A site built mostly from β-strands, with greasy side chains scattered among acidic and basic ones, asks a binder to cover the nonpolar patches without stranding the charges beside them. Here the site belongs to a phage head closure protein from Campylobacter ureolyticus, and the binder is a nanobody. The structures and binding effects all come from model predictions, so experiments could show something different.

Target: MRVGKLRHRIEIYKFDEIFNEYGEAELKEVFVKKIWAFMDAIKGDEKYINDKQMSEVDYKFEIRFLKNLDESYFIKFKDKIFDIKSVINPYEKNERLLLNCTQRKRDYK

Starting nanobody: QVQLVESGGGLVQAGGSLRLSCAASGSLERYRIVGWYRQAPGKQRELVAAILPSGVIIYADSVKGRFTLSRDNAKNTVYLQMNSLKPEDTAVYYCNVYGDESYWGQGTQVTVSS

Predicted complex (target, then binder):
Amino acid sequence: MRVGKLRHRIEIYKFDEIFNEYGEAELKEVFVKKIWAFMDAIKGDEKYINDKQMSEVDYKFEIRFLKNLDESYFIKFKDKIFDIKSVINPYEKNERLLLNCTQRKRDYK
Amino acid sequence: QVQLVESGGGLVQAGGSLRLSCAASGSLERYRIVGWYRQAPGKQRELVAAILPSGVIIYADSVKGRFTLSRDNAKNTVYLQMNSLKPEDTAVYYCNVYGDESYWGQGTQVTVSS
Repeated sequence: MRVGKLRHRIEIYKFDEIFNEYGEAELKEVFVKKIWAFMDAIKGDEKYINDKQMSEVDYKFEIRFLKNLDESYFIKFKDKIFDIKSVINPYEKNERLLLNCTQRKRDYK
Repeated sequence: QVQLVESGGGLVQAGGSLRLSCAASGSLERYRIVGWYRQAPGKQRELVAAILPSGVIIYADSVKGRFTLSRDNAKNTVYLQMNSLKPEDTAVYYCNVYGDESYWGQGTQVTVSS
């Protein structure tokens, strides 16, 4: 039971090829949609798999099923960016998606 | 500011392979996107392949299955393995990093002969 989990509005973005005024392709961050999500911080629940260490700021988001959502998308919430590391469709039922995310560092150039 | 130096271009017969390298003067992990673009004569620059912040790699449809992007963070180097080359792959290939600003290398010529 997920009693006590907070529900938030999140924004889903993707990288898309956008052509500048000279016709040259550049990857840009493009808004896709705003959706409700359950959100969980996983610092206390992190596990090591194959000696891989998860970020201390990793989060899980649970949303309704969205067709074509994959790890090339990312999330914005409260001026923070979360990059999707995996998208899980439990039992392939197309009912909900579990998004395992890592918070993007603020000092990116 | 990062400096990017491409190498590995050249002349190759159709069906052949080349491996492009891009050496960076600083850490590539600081940039949101790292990848390769190309520009053929008389055409607009187009994306070839890029590593997204999630670590996912995207490819242009025209190169999927033939090109493989990888990187070595310890060497601050990104690679483009190009297999099954076709004449239409002939272009100048540019290494690119994207963050608050974009930085580009000077390019390396790839020429694929029939």

Numbering runs sequentially along each chain and follows no antibody scheme. At the start, binder I33 in CDR1 lies against target F15 and L27, while CDR2 reaches target E71, S72, K85 and R104. Binder R30, Y31 and D100 gather around target K109, and framework R45 forms a salt bridge with target E24. Each mutant is made from the best design so far and compared with it.

R30W+S54K, in CDR1 and CDR2, has higher predicted affinity and becomes the best design so far. Binder R30 holds a positive charge close to target K109. Tryptophan keeps the backbone hydrogen bond and side-chain contact there without the like charge, a plausible source of the gain. Binder K54 still bonds to the backbone of target E71 and trades target K85 for I84, while binder R32 and Y98 settle against target F15. This mutant alone cannot divide the credit.

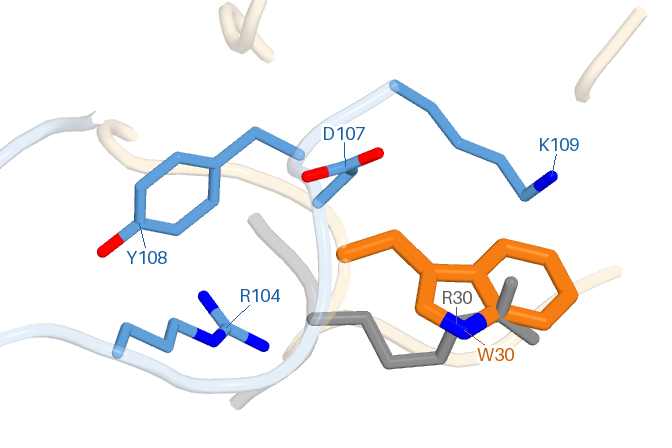
R30W beside target R104, Y108 and K109, with the old side chain in gray, the new one in orange and target residues in blue. Only one of the repeated predictions is pictured each time, with dashes for its possible hydrogen bonds; the text follows the consensus of the predictions, so the two can differ.

With I33Y in CDR1, the modelled interaction gets much weaker. Tyrosine keeps the isoleucine's contacts with target F15 and L27 and even adds a hydrogen bond to the L27 backbone. However, binder R32 loses target F15 and I81, suggesting that the larger ring crowds its neighbor off the nonpolar patch.

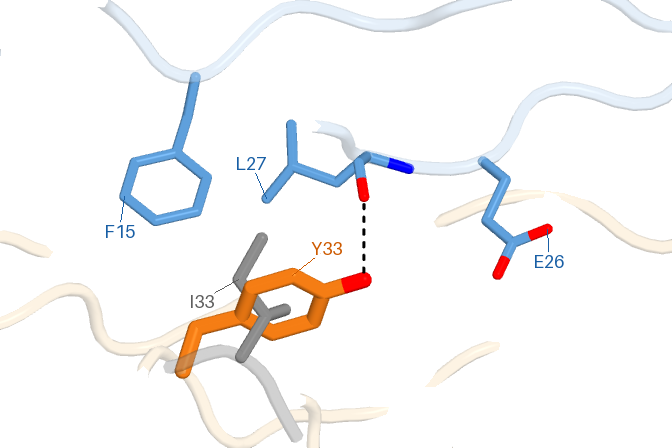
I33Y with target F15, E26 and L27.

I58F, beside CDR2's tip, ranks far lower. The isoleucine rests against target L27, whereas the phenylalanine mutant cannot be placed reliably on the target. A rigid ring may fit poorly here, but there are no dependable contacts to confirm it.

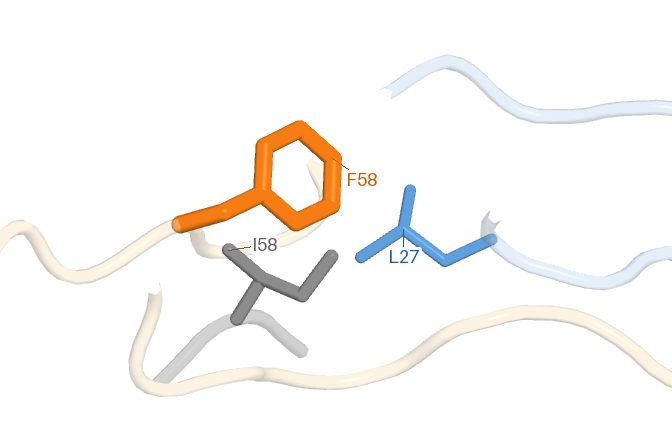
I58F next to target L27.

G26T in CDR1 leaves predicted affinity about the same and is not kept. Neither glycine nor threonine touches the target consistently, which fits the lack of effect.

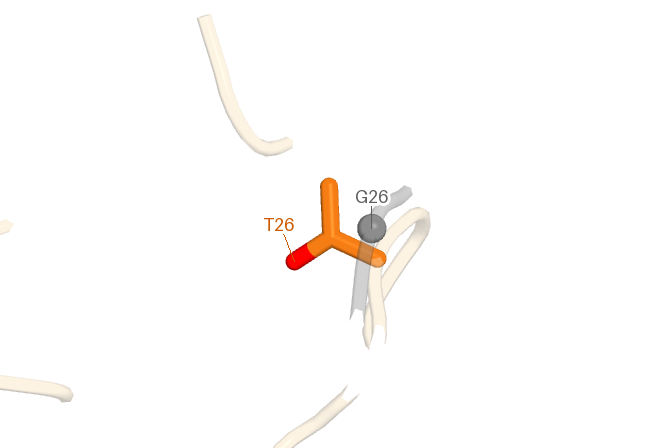
G26T, with no target residue near enough to be drawn.

Y98S in CDR3 is computed to be strongly unfavorable. The tyrosine lies against target F15 and K28, and serine exchanges that broad surface for a hydrogen bond to target E26. Binder R32 also leaves target F15 and I81 and ends up near the like charge of target R104. The ring probably both covers F15 and helps position R32.

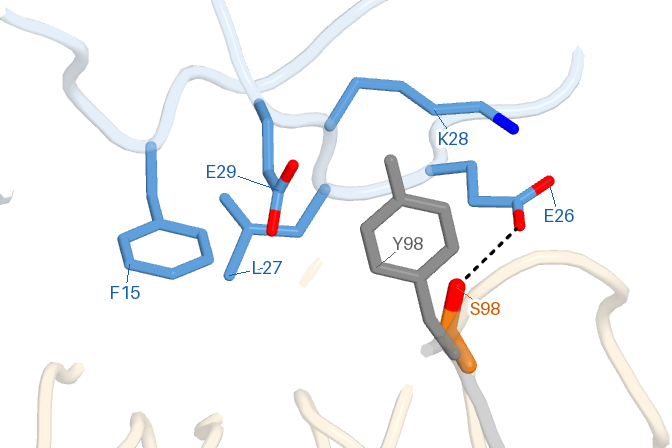
Y98S among target F15, E26, L27 and K28.

W30R, which returns this CDR1 position to its starting residue, makes predicted affinity much lower. The tryptophan's contacts with target K109 give way to an uncertain binding mode. Since binder K54 is still present, this isolates W30 as important in this design, perhaps because arginine is repelled by the basic residues nearby.

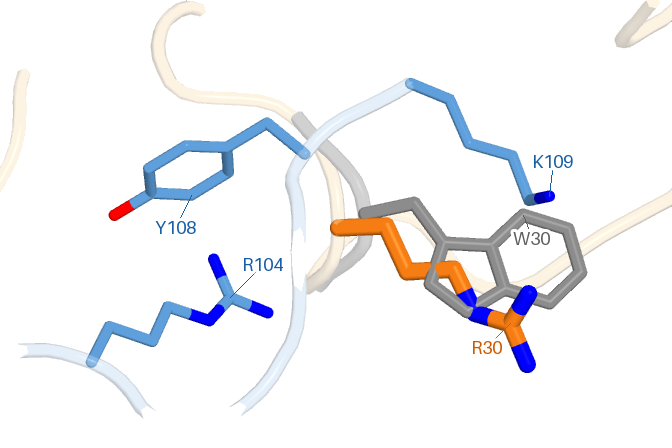
W30R laid onto the earlier design's pose, with target R104, Y108 and K109.

E29W+W30V+Y31L+S102R, spanning CDR1 and CDR3, also ranks far lower. It replaces a residue that grazes target Y108, the aromatic rings against target K109, and a serine hydrogen-bonded to target E26. The model finds no trustworthy arrangement for the complex. Losing binder W30 is a reasonable suspect, though any of the substitutions could contribute.

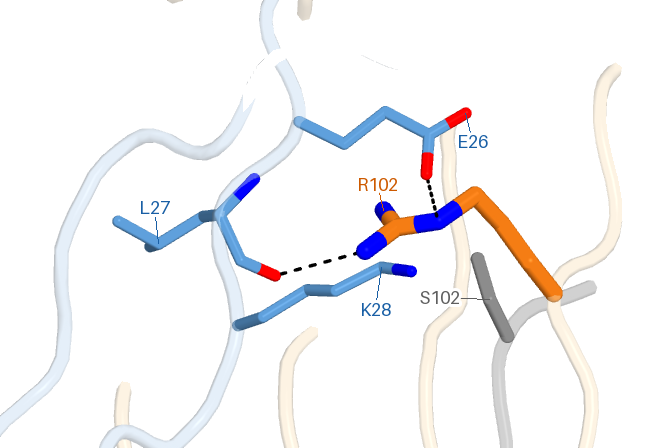
S102R near target E26, L27 and K28.

For E29G+Y31L+I33Y+D100N, in the same loops, the computed effect is strongly unfavorable. Binder Y31 and D100 both touch target K109 beforehand, and the mutant's placement is too doubtful to say what survives. It includes I33Y, already costly alone, so it reveals little about the other substitutions.

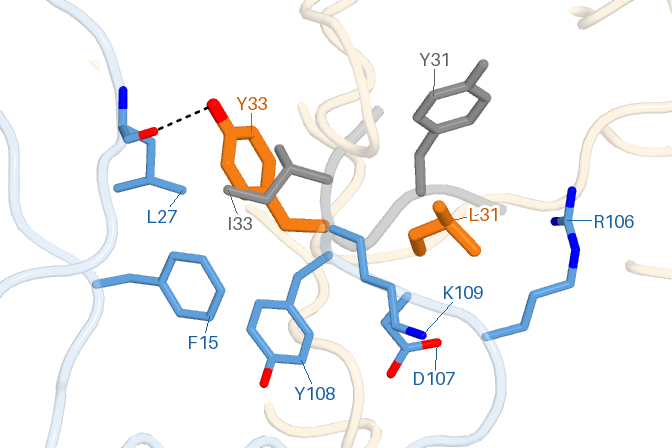
I33Y and Y31L with target F15, L27, Y108 and K109.

W30L+I33L+L52F+Y98W changes all three CDRs, and the modelled interaction becomes far weaker. The original side chains cover target K109, F15, L27 and K28, but no reliable complex emerges with their replacements. All the new residues are hydrophobic, which suggests that this surface needs particular shapes as well as nonpolar character.

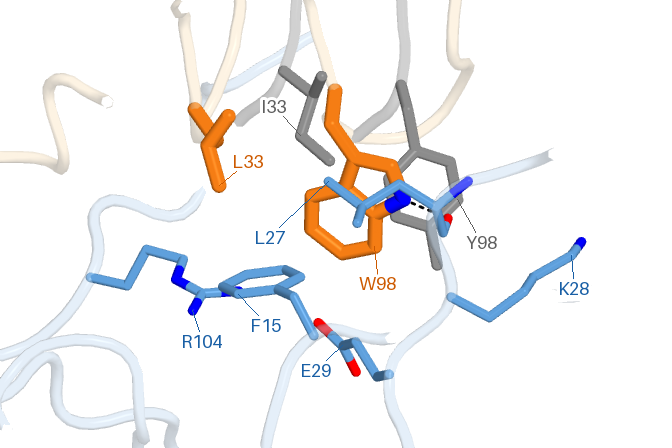
Y98W and I33L around target F15, L27 and K28.

L52V in CDR2 gives much lower predicted affinity. Leucine reaches target L27, while the shorter valine touches F15 instead. Binder K54 loses its hydrogen bonds to the backbone of target E71 and I84, and binder R32 loses target I81. Branching closer to the backbone may change how the whole loop sits.

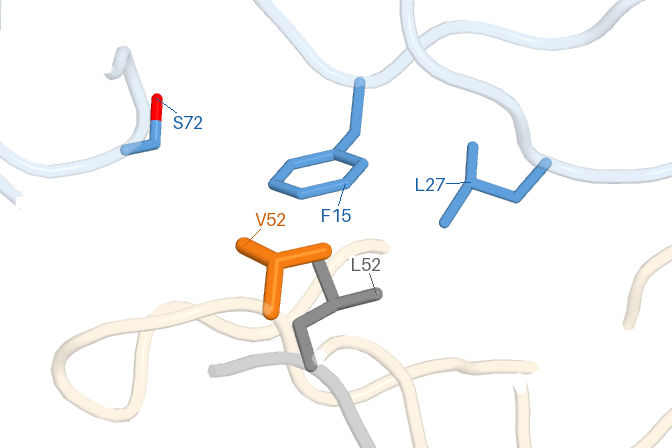
L52V with target F15, L27 and S72.

P53V, also in CDR2, ranks lower. Valine keeps the proline's contact with target F15 and adds R104 and Y108, but binder Y98 loses target F15 and binder R32 loses target I81. The added contacts apparently do not make up for disturbing that cluster.

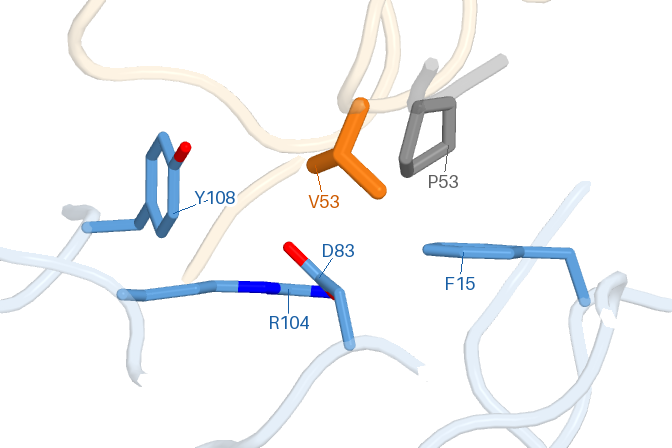
P53V among target F15, D83, R104 and Y108.

R32F+E101D, in CDR1 and CDR3, is computed to be highly unfavorable. Binder R32 lies along target F15, I81 and Y108 and forms a salt bridge with target E29, although target K76 is close by. Binder E101 only brushes target K109. The mutant has no dependable pose. Phenylalanine cannot supply the salt bridge, making it the likelier cause, but the substitutions are not separated.

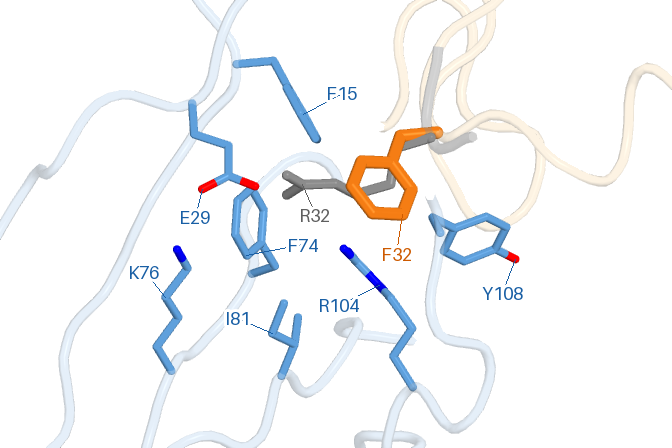
R32F with target F15, E29, F74, I81 and Y108.

G26T+P53R+K54S+G99Y, spread over the three CDRs, strengthens the modelled interaction and is carried forward. Where proline touches target F15, binder R53 forms a salt bridge with target D83 and a backbone hydrogen bond to target K85, despite lying near target R104. Binder S54, the starting residue, keeps the bond to target E71 but drops I84. Binder T26 just grazes target N50, and Y99 makes no lasting contact.

The pose also shifts: binder W30 and Y31 leave target K109, W30 meets target K105, and binder S27 and E29 reach target I49. The new salt bridge is an attractive explanation, but the gain belongs to the whole set.

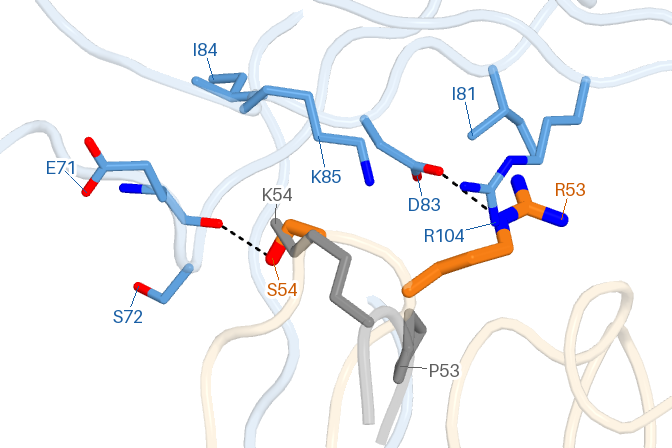
P53R and K54S with target E71, D83, I84, K85 and R104.

With T26D in CDR1, predicted affinity is higher, and this mutant becomes the best design so far. Threonine's glancing contact with target N50 gives way to a salt bridge with target R106. No other contact changes, so the charge pair probably accounts for the gain. A position that is idle in the earlier pose now has a partner.

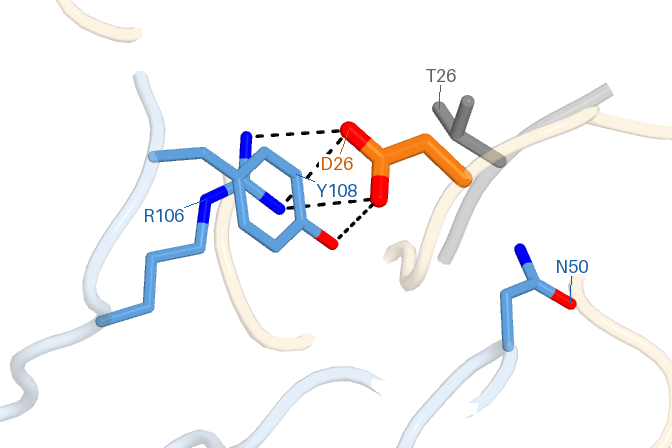
T26D near target N50, R106 and Y108.

I58D, at the edge of CDR2, ranks far lower. Both side chains make only marginal contact with target L27, and the one loss is between binder R32 and target F74. The contacts hardly explain so large a drop, though an unpaired charge beside leucine may be costly.

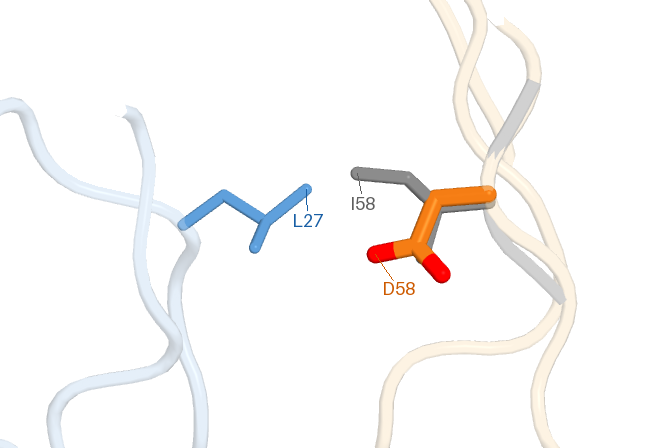
I58D beside target L27.

Y98N in CDR3 makes the modelled interaction much weaker. Tyrosine rests on target F15, while asparagine finds no stable partner. As with serine, a small polar side chain seems unable to replace the ring, and this holds in both poses.

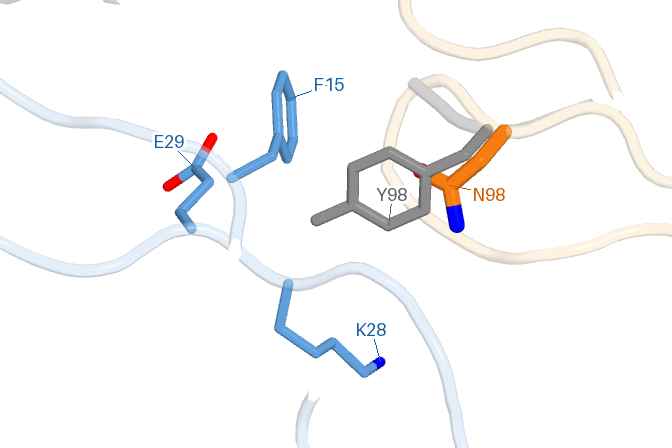
Y98N with target F15, K28 and E29.

S27Y+R32Y+Y98F+D100S, in CDR1 and CDR3, is computed to be very unfavorable. Binder Y27 stays on target I49 and binder F98 on target F15. Binder Y32 keeps target F15 and I81 but loses F74 and the salt bridge to target E29, and binder S100 gives up the aspartate's salt bridge to target K109. Binder R53 also loses its bond to target K85. Much of the nonpolar contact survives, so the lost charge pairs are plausible causes, though neither is tested alone.

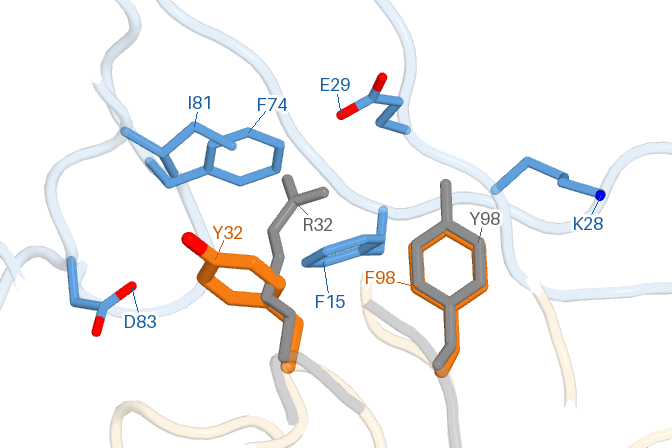
R32Y and Y98F with target F15, E29, F74 and I81.

Y31S+I33F+R53K+Y98F, across all three CDRs, has far lower predicted affinity. It removes a light touch on target R106, alters residues covering target F15 and L27, and changes the partner of target D83. The resulting complex is too uncertain to interpret. A ring at binder position 33 recalls I33Y, but the cause remains open.

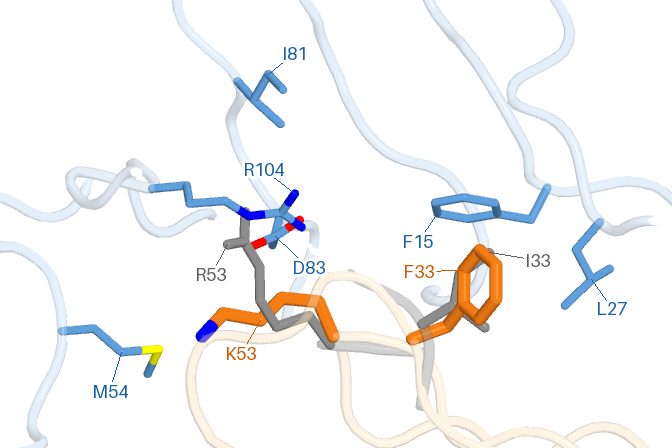
R53K and I33F with target F15, L27, D83 and R104.

D26G+R53N, in CDR1 and CDR2, ranks much lower. Glycine loses the salt bridge to target R106. Asparagine hydrogen-bonds to target D83 and R104 and keeps the backbone bond to K85, but cannot form the arginine's salt bridge. Binder W30 also moves from target K105 to Y108. Neutral hydrogen bonds appear not to compensate for removing both charges together.

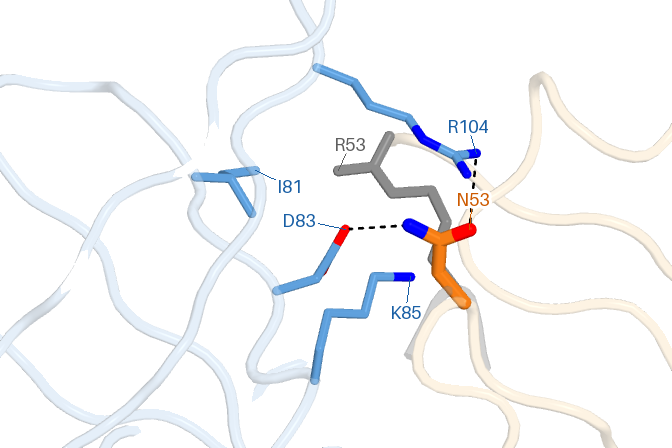
R53N with target D83, K85 and R104.

The best design overall is the T26D mutant, which differs from the start by G26D+R30W+P53R+G99Y. It ranks far higher than the starting nanobody, and its interface is predicted with confidence.

Final nanobody: QVQLVESGGGLVQAGGSLRLSCAASDSLEWYRIVGWYRQAPGKQRELVAAILRSGVIIYADSVKGRFTLSRDNAKNTVYLQMNSLKPEDTAVYYCNVYYDESYWGQGTQVTVSS

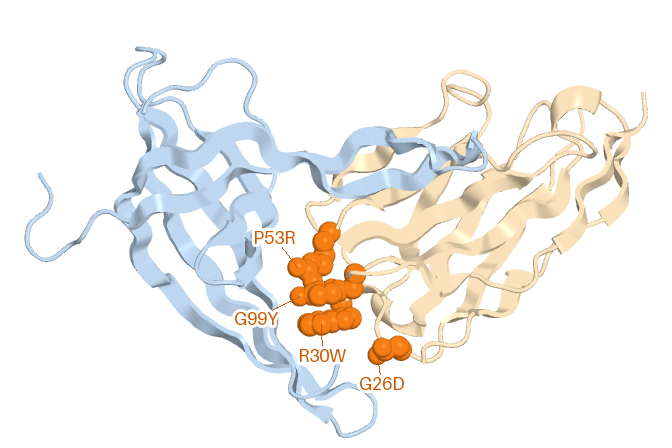
The whole final complex, with the target in pale blue, the binder in pale orange and the side chains that differ from the start as orange spheres.

The predictions favor a closely fitted nonpolar center over target F15 and L27, with isoleucine at binder position 33, leucine at 52, tyrosine at 98 and isoleucine at the peripheral 58. Binder R32 suits the boundary of this patch, since its long side chain can lie along target F15, F74 and I81 while its charge pairs with target E29. At binder position 30 they favor tryptophan, which ends up against target M54, K105 and R106.

Around the center, the predictions favor complementary charges: binder D26 with target R106, binder R53 with target D83, binder D100 with target K109, binder E29 with target K47, and framework R45 with target E24. Of these, only D26 is supported by a single substitution, and Y99 has no demonstrated role.

The changes to avoid, by the same predictions, are a ring at binder position 33, a ring or acid at 58, valine at 52 or 53, a small polar residue at 98, and arginine at 30. An added hydrogen bond or contact is not expected to help when it comes at the cost of the packing around target F15.